Scientist: The target is a SnoaL-like domain-containing protein from Actinomycetes.

Target sequence: MTTTTRTDLEIVSGLYEAFGVRDLDTIRAAIAPDFTMTQTDRLPWGGTHRGPDGFFGFLGTLLSHLEPTLEIEALYDAGDHIVEVGHTTGTVLAHGNTFRLREIHTWTLRDGLVTSYHVYVDTPAMTAALRGETVTAE

Starting minibinder: QIKFSKRHLKDILEIYIYQILDLLKRIEEDEDDDEDEDDSEDADEEIREALEDFLQFINILKRLLEKQ

A model of the two together, with the target as the first chain:
């Protein structure tokens, strides 16, 4: 059987598709054992999360606070990183207010497996949203 | 296909500003405990890690610009 090796960009794009349909098996299979996910520890779901279990722990905590949708505007291949640019939008569960915030994701891969994932967001605005403010970025 | 747009550069730079503001806030918090050198050492490592993440993000942007 002849298969074409997927590019890093295709792998990350597939991960976002898997997130959208909640295909957790595909997501887990794509994550390296030495994987890390990082976001500022100023947020309840932040800090450093390790391995596939760490990733799902992070996701579980995030989803306990938010009902989010990722609006992907672009995926860029920076060579050593894949960069996602867009907005995270949704509802804060505790207060019912809405948010739309700019966000950047960065990914690294090795041998077709994701080794790191960093999330960047307007943290002051996200913190305000968590307190119940409606926040909107252009 | 889509080149690195000026709008996305602006979005990235705005996020960058908030990372700097968070770093400044961490430095400010550390100054409140200046007389406790043990806490100062842990705070220094937190600041170093935030600086390294900051510099890595700059390098990513640089590489994106080089691919134009």
């Amino acid at each position: 059987m002849t298969t074409t090796t997927r590019t890093d960009l295709e792998i990350v794009s597939g991960l976002y598709e898997a997130f959208g349909v909640r295909d957790l098996d595909t997501i887990r299979a794509a994550i390296a054992p030495d994987f890390t996910m990082t976001q500022t520890d100023r947020l309840p779901w932040g800090g450093t999360h390790r391995g596939p279990d760490g990733f799902f722990g992070f996701l579980g905590t995030l989803l306990s606070h938010l009902e989010p949708t990722l609006e992907i505007e672009a995926l860029y291949d920076a060579g050593d990183h894949i960069v996602e640019v867009g907005h995270t939008t949704g509802t804060v569960l505790a207060h019912g207010n809405t948010f739309r915030l700019r966000e950047i994701h960065t990914w690294t891969l090795r041998d077709g497996l994701v080794t790191s994932y960093h999330v960047y967001v307007d943290t002051p605005a996200m913190t305000a949203a968590l307190r119940g403010e409606t926040v909107t970025a252009e | 296909q889509i080149k690195f747009s000026k709008r996305h550069l602006k979005d990235i730079l705005e996020i960058y500003i908030y990372q700097i503001l968070d770093l400044l806030k961490r430095i400010e918090e550390d100054e409140d405990d200046d007389e406790d050198e043990d806490d100062s050492e842990d705070a220094d490592e937190e600041i170093r890690e935030a600086l390294e993440d900051f510099l890595q993000f700059i390098n990513i942007l640089k590489r994106l610009l080089e691919k134009q």

All structures and outcomes here are computed, with nothing measured in a lab.

For the first round, I'm thinking about Gln19 to Leu, Arg26 to Trp and Glu29 to Ala in the binder. Worth it?

Colleague: Probably not; binding is predicted to fall. In the starting design, Gln19 rests on target Tyr120, Arg26 bonds with target Thr40 and Asp41, and Glu29 forms a salt bridge with target Arg42. Losing those polar pairings may hurt, but the variant cannot be placed reliably, so its new contacts are unknown.

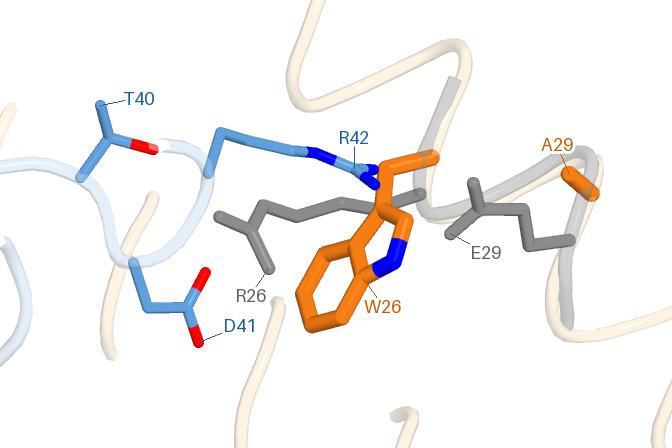
Arg26 to Trp and Glu29 to Ala are overlaid on the earlier pose, with old side chains gray, new ones orange, and target Thr40, Asp41 and Arg42 blue. Dashes in these pictures mark polar contacts in a single prediction; the text goes by what most predictions agree on, which may be fewer bonds.

Scientist: Does a variant with Ile60 to Gly and Arg63 to Trp retain less affinity than the start?

Colleague: Yes, it is predicted to retain less. Ile60 lies against target His81 and Thr106, while Arg63 pairs with target Asp80. The new binding geometry is uncertain, but glycine gives up side-chain packing and tends to loosen helices, and tryptophan cannot form a salt bridge.

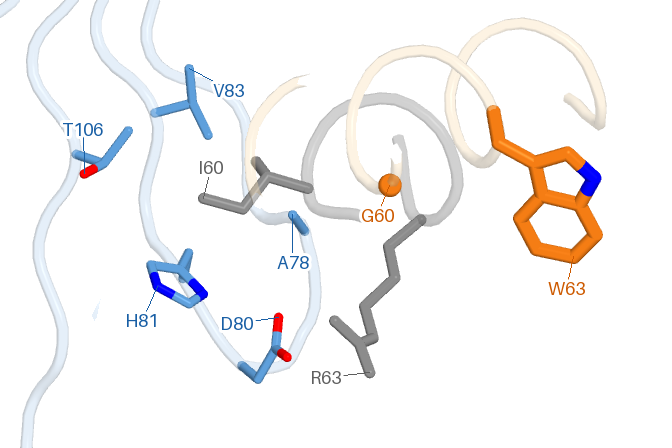
Ile60 to Gly and Arg63 to Trp are overlaid on the earlier pose near target Asp80, His81 and Thr106.

Scientist: Does Leu64 to Glu improve complementarity at the interface?

Colleague: No, modelled binding worsens. Leu64, on the binder's second helix, sits against target Tyr76, Ala78 and Val83. No dependable arrangement emerges for glutamate, whose charge probably suits that nonpolar patch poorly.

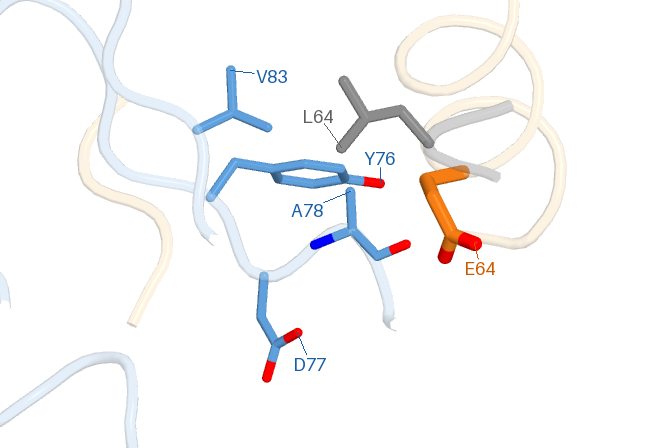
Leu64 to Glu is shown beside target Tyr76, Ala78 and Val83.

Scientist: If we introduce His8 to Arg, Tyr18 to Phe and Lys25 to Arg, should the binder improve?

Colleague: No, expect a decline. His8 hydrogen-bonds to target Glu73 and Tyr76, Tyr18 meets target Asp122 and Pro124, and Lys25 only grazes target Arg42. Disrupting the histidine's bonds is a plausible cause, though the variant's placement is unclear and the three effects cannot be separated.

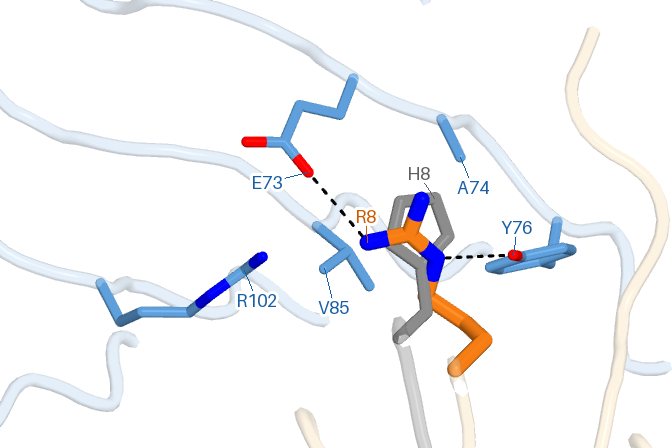
His8 to Arg is shown near target Glu73, Tyr76 and Val85.

Scientist: Could Ile12 to Val, Glu14 to Leu and Phe57 to Glu weaken the interaction?

Colleague: Yes, they are predicted to weaken it. Ile12 and Phe57 cover a hydrophobic patch formed by target Val85, Ile104 and Tyr120, and Glu14 pairs with target Arg102. Without a trustworthy structure, I can only infer that less packing, a buried charge or a lost salt bridge is responsible.

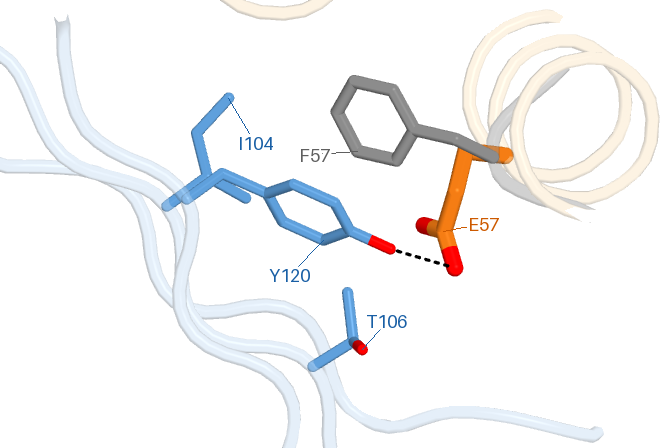
Phe57 to Glu appears with target Ile104, Thr106 and Tyr120.

Scientist: How about Asp11 to Trp, Ile15 to Tyr and Asp22 to Tyr? Worth it?

Colleague: Probably not; predicted binding falls. Asp11 and Asp22 form salt bridges with target Arg102 and Arg42 respectively, and Ile15 nestles against target Ile104, Tyr120 and their neighbours. The aromatics remove those charges and may crowd the first helix, although where they would sit is unresolved.

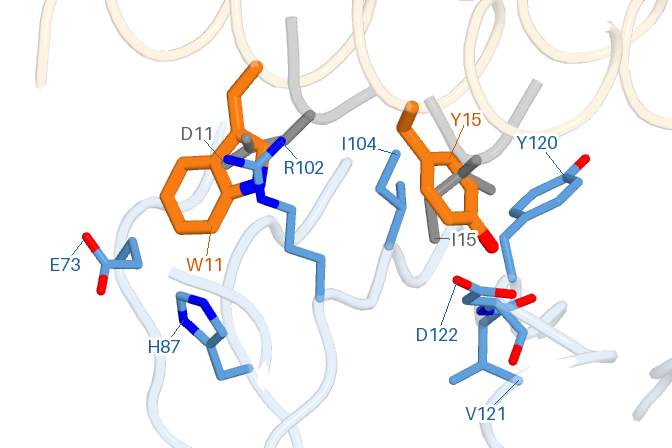
Ile15 to Tyr and Asp11 to Trp appear with target Glu73, Arg102, Ile104 and Tyr120.

Scientist: With Phe4 to Trp, Ile12 to Met and Lys25 to Phe, does the binder retain less affinity?

Colleague: Yes, computed affinity drops, so the start remains the incumbent. Phe4, in a loop, leans on target Tyr76, Ile12 meets target Val85 and Ile104, and Lys25 is peripheral. The variant has no convincing placement, so contacts do not explain the loss.

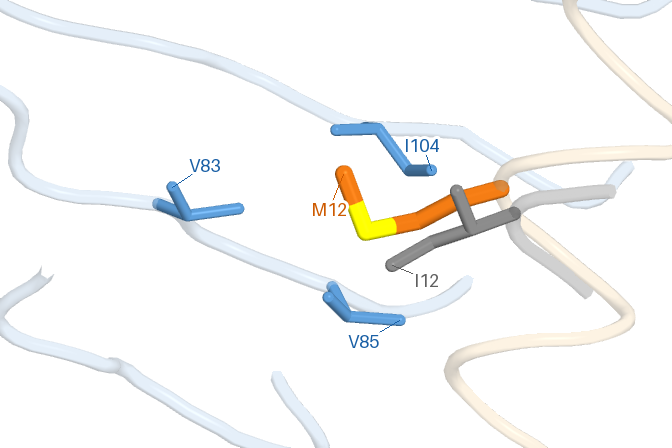
Ile12 to Met is drawn with target Val83, Val85 and Ile104.

Scientist: Do Asp11 to Met, Arg26 to His and Glu46 to Arg improve complementarity?

Colleague: Yes, predicted binding improves, and this becomes the incumbent. Asp11 pairs with target Arg102 but sits near the like-charged target Glu73; neutral Met11 packs against both, plus target Val85 and Gly86. Arg46 turns a like-charge encounter with target Asp41 into a salt bridge. His26 has no stable contact, giving up the arginine's bonds but also its likely repulsion from target Arg42. Binder Lys67 also gains contact with target Asp77. Better charge matching may explain the gain, though no single substitution can take credit.

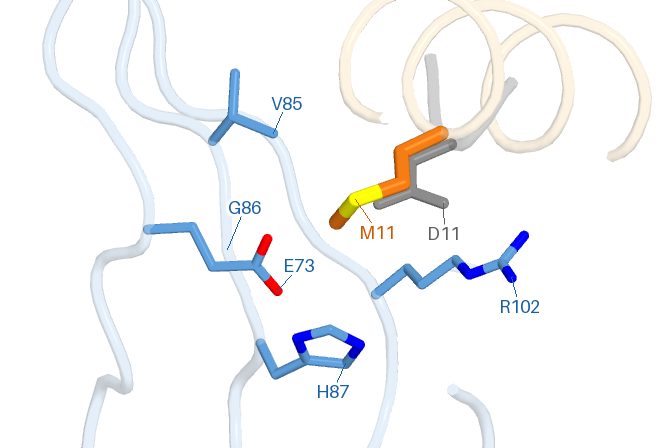
Asp11 to Met is shown among target Glu73, Val85, Gly86 and Arg102.

Scientist: If we add Ile60 to Asn, should we expect an improvement?

Colleague: No, expect a large decline. Isoleucine packs against target His81 and Thr106, whereas the asparagine variant finds no reliable fit. Like glycine earlier, asparagine offers less nonpolar surface and favors helices less, and either could matter.

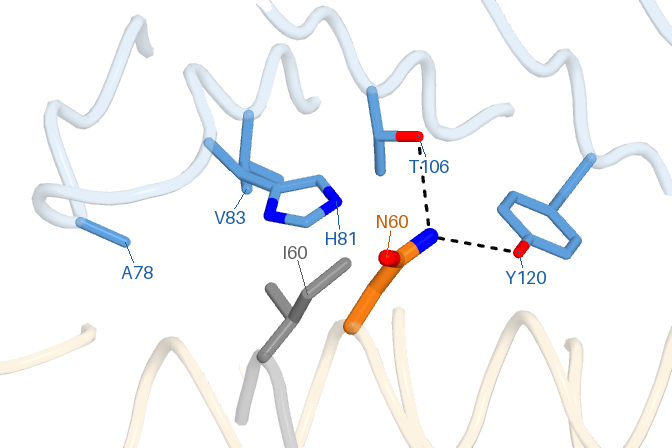
Ile60 to Asn is shown near target His81, Val83 and Thr106.

Scientist: Could Ile15 to Val and Tyr18 to Ile weaken the interaction?

Colleague: Unlikely; they are predicted to strengthen it, and both carry forward. Val15 keeps the contacts with target Arg102, Ile104, Tyr120 and Val121. Ile18 touches target Asp122 and Pro124, where the incumbent's tyrosine reaches only Asp122. Target Tyr120 also gains packing from binder Tyr16 and a hydrogen bond from binder Asp53. Perhaps the smaller pair lets the helices settle better.

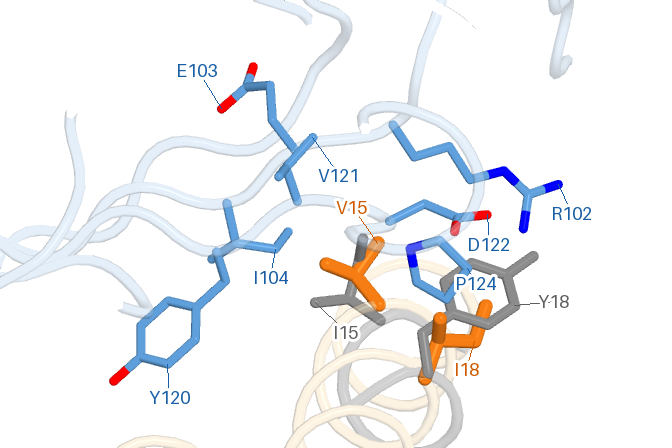
Ile15 to Val and Tyr18 to Ile appear with target Ile104, Tyr120, Asp122 and Pro124.

Scientist: I'm thinking about Leu64 to Phe for this round. Worth it?

Colleague: Probably not; binding is predicted to fall. Leucine touches target Tyr76, Ala78 and Val83, but phenylalanine holds no consistent contact. Binder Gln19, Ile60 and Lys67 lose interactions too, suggesting that the ring disturbs the wider fit.

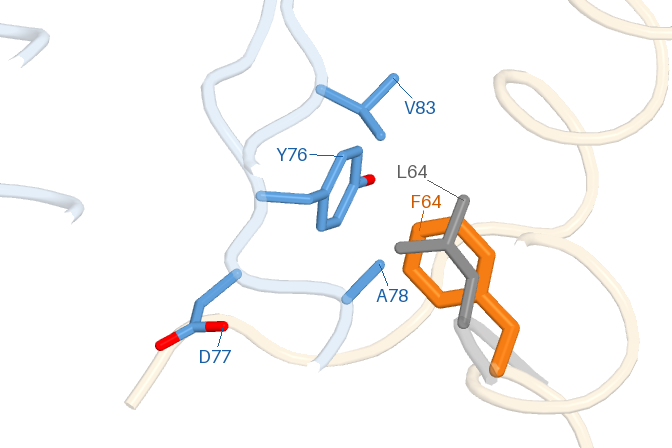
Leu64 to Phe is drawn beside target Tyr76, Ala78 and Val83.

Scientist: Does the Ile12 to Leu variant retain less affinity than the incumbent?

Colleague: No, it is predicted to hold more, and it takes over. Both side chains contact target Val85 and Ile104, but with leucine, binder Phe57 also reaches target Ile104. Moving the branch point away from the backbone may ease packing, and leucine generally suits helices better.

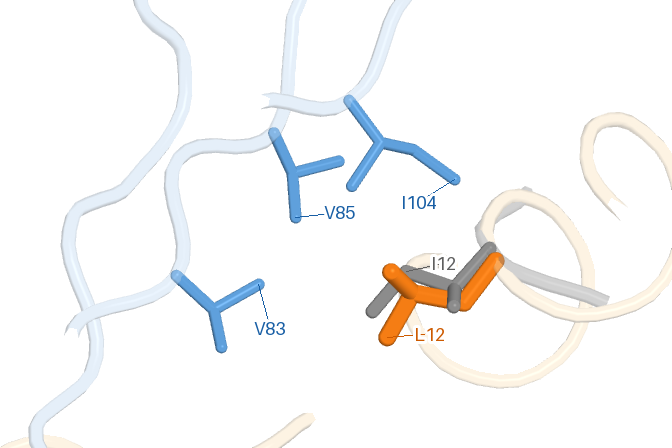
Ile12 to Leu is shown with target Val83, Val85 and Ile104.

Scientist: Does Gln19 to Ser improve complementarity?

Colleague: Yes, modelled binding improves, so serine stays. Glutamine contacts target Thr40 and Tyr120 and hydrogen-bonds to the backbone of target Val121. Serine merely brushes that region, while binder Met11 regains contact with target Gly86. The contacts do not readily explain the gain; relief of crowding is one possibility.

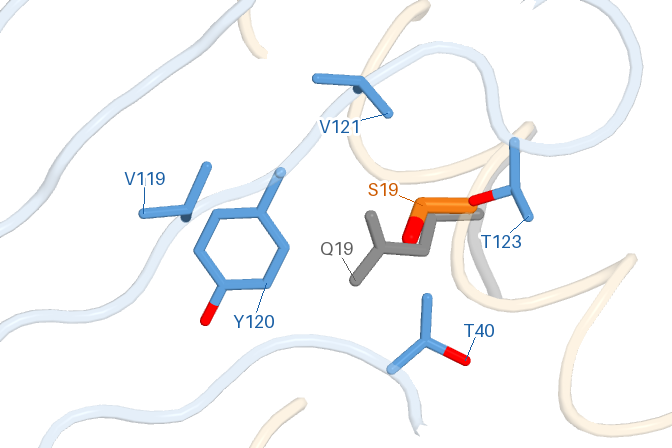
Gln19 to Ser appears near target Thr40, Tyr120, Val121 and Thr123.

Scientist: If we introduce Ala43 to Leu, should the binder improve?

Colleague: No, expect no meaningful change, and alanine stays. Neither residue at this second-helix position makes lasting contact with the target, so the extra nonpolar surface probably has nothing to engage.

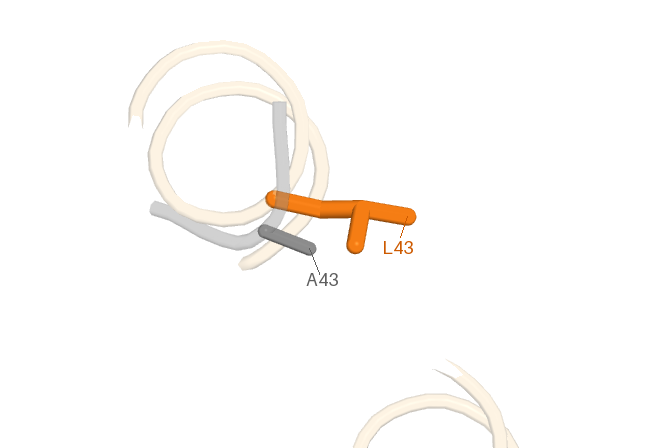
Ala43 to Leu is shown with no target residue close enough to draw.

Scientist: Could Val15 to Ile weaken the interaction?

Colleague: Yes, the prediction is weaker binding. Both residues touch target Arg102, Ile104, Tyr120 and Val121, so the partners alone give no explanation. This reversal does isolate a preference for valine in the incumbent, perhaps because space is tight, which would also fit the earlier tyrosine variant.

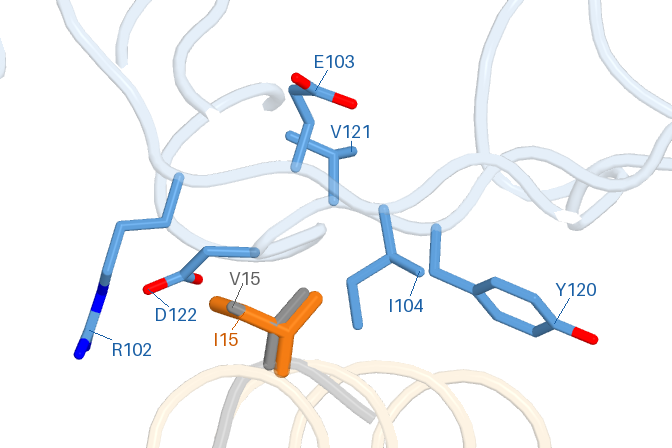
Val15 to Ile is drawn among target Arg102, Ile104, Tyr120 and Val121.

Scientist: Are Phe4 to Ile, Leu12 to Ile and Asp53 to Thr worth making?

Colleague: Probably not; predicted binding falls. Binder positions 4 and 12 keep their partners, and Thr53 still touches target Tyr120 but lacks aspartate's hydrogen bond. Binder Ile60 gains target Val83, while Phe57 loses target Ile104. That agrees with the earlier preference for Leu12, though any of the substitutions could contribute.

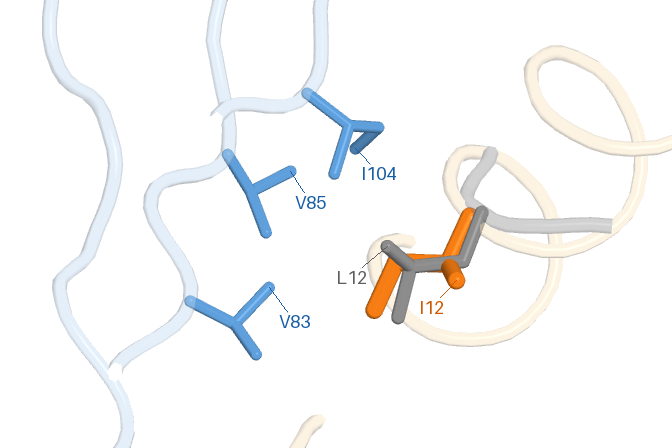
Leu12 to Ile appears beside target Val83, Val85 and Ile104.

Scientist: Does the Phe57 to Gln variant retain less affinity than the incumbent?

Colleague: Yes, it is expected to retain less. Glutamine keeps contact with target Tyr120 and adds a hydrogen bond to it, but leaves target Ile104. Elsewhere, binder Tyr16, Ser19 and Leu64 gain contacts while Met11, Gln56 and Arg63 lose some. The new interactions apparently cannot replace the ring's hydrophobic packing.

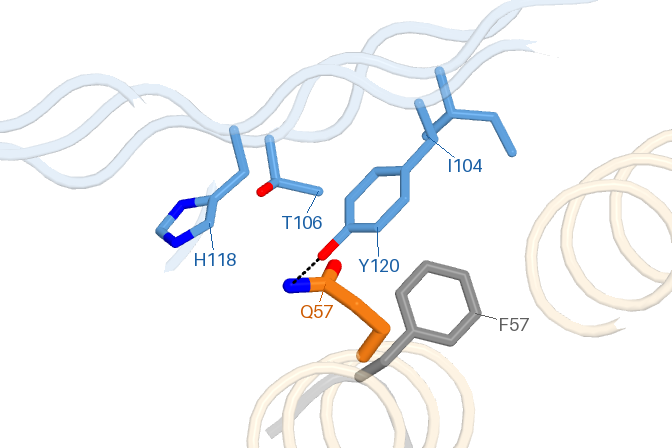
Phe57 to Gln is shown with target Ile104, His118 and Tyr120.

Scientist: With Leu12 and Ser19 now in the binder, does Leu64 to Phe improve complementarity?

Colleague: No, computed binding worsens again. Leucine touches target Tyr76 and Ala78, whereas phenylalanine keeps only Tyr76. Binder Leu12, Phe57 and Lys67 also lose their packing against target Val85, Ile104 and Asp77 respectively. The ring seems too bulky in either background.

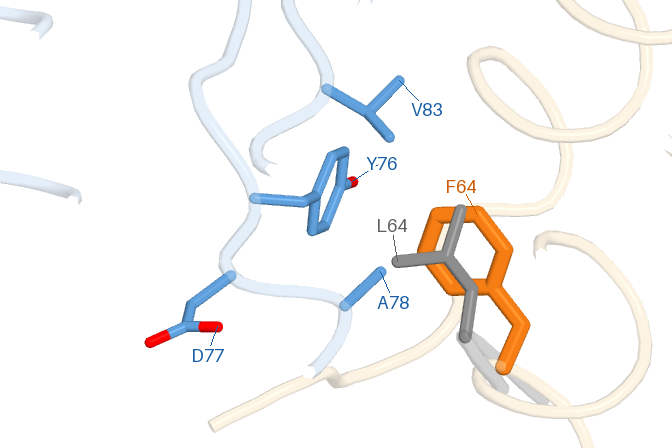
Leu64 to Phe appears near target Tyr76, Asp77 and Ala78.

Scientist: Which design comes out best overall?

Colleague: The one carrying Asp11 to Met, Ile12 to Leu, Ile15 to Val, Tyr18 to Ile, Gln19 to Ser, Arg26 to His and Glu46 to Arg. It is predicted to bind far better than the start, with a confidently modelled interface.

Final sequence: QIKFSKRHLKMLLEVYIISILDLLKHIEEDEDDDEDEDDSEDADERIREALEDFLQFINILKRLLEKQ

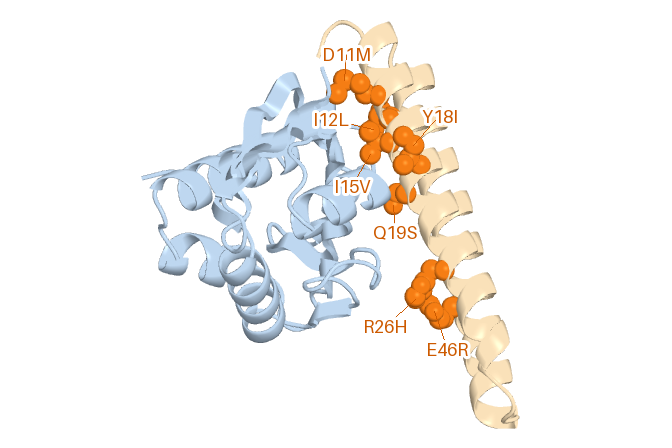
The whole final complex shows the target in pale blue and the binder in pale orange, with side chains that differ from the start as orange spheres.

Scientist: So what does this target want from a binder?

Colleague: The predictions favor closely sized hydrophobic side chains across the target's strands, around Tyr76, Val85, Ile104 and Tyr120. Single substitutions support binder Leu12, Val15, Phe57, Ile60 and Leu64, along with a small serine at 19. Met11 and Ile18 extend the packing, though their support comes only from combined changes.

Around that core, the favored design matches polar groups. Binder His8 hydrogen-bonds to target Glu73 and Tyr76, and binder Asp53 to target Tyr120. Binder Arg7, Glu14, Asp22 and Arg46 pair with target Glu73, Arg102, Arg42 and Asp41 respectively, although none of these bonds is tested alone.

The predictions argue against polar or charged replacements at binder positions 57, 60 and 64, extra bulk at 15 and 64, and branching next to the backbone at 12. Like charges facing the target are probably best avoided too. As positions 19 and 57 suggest, an extra hydrogen bond can be worth less here than a comfortable fit.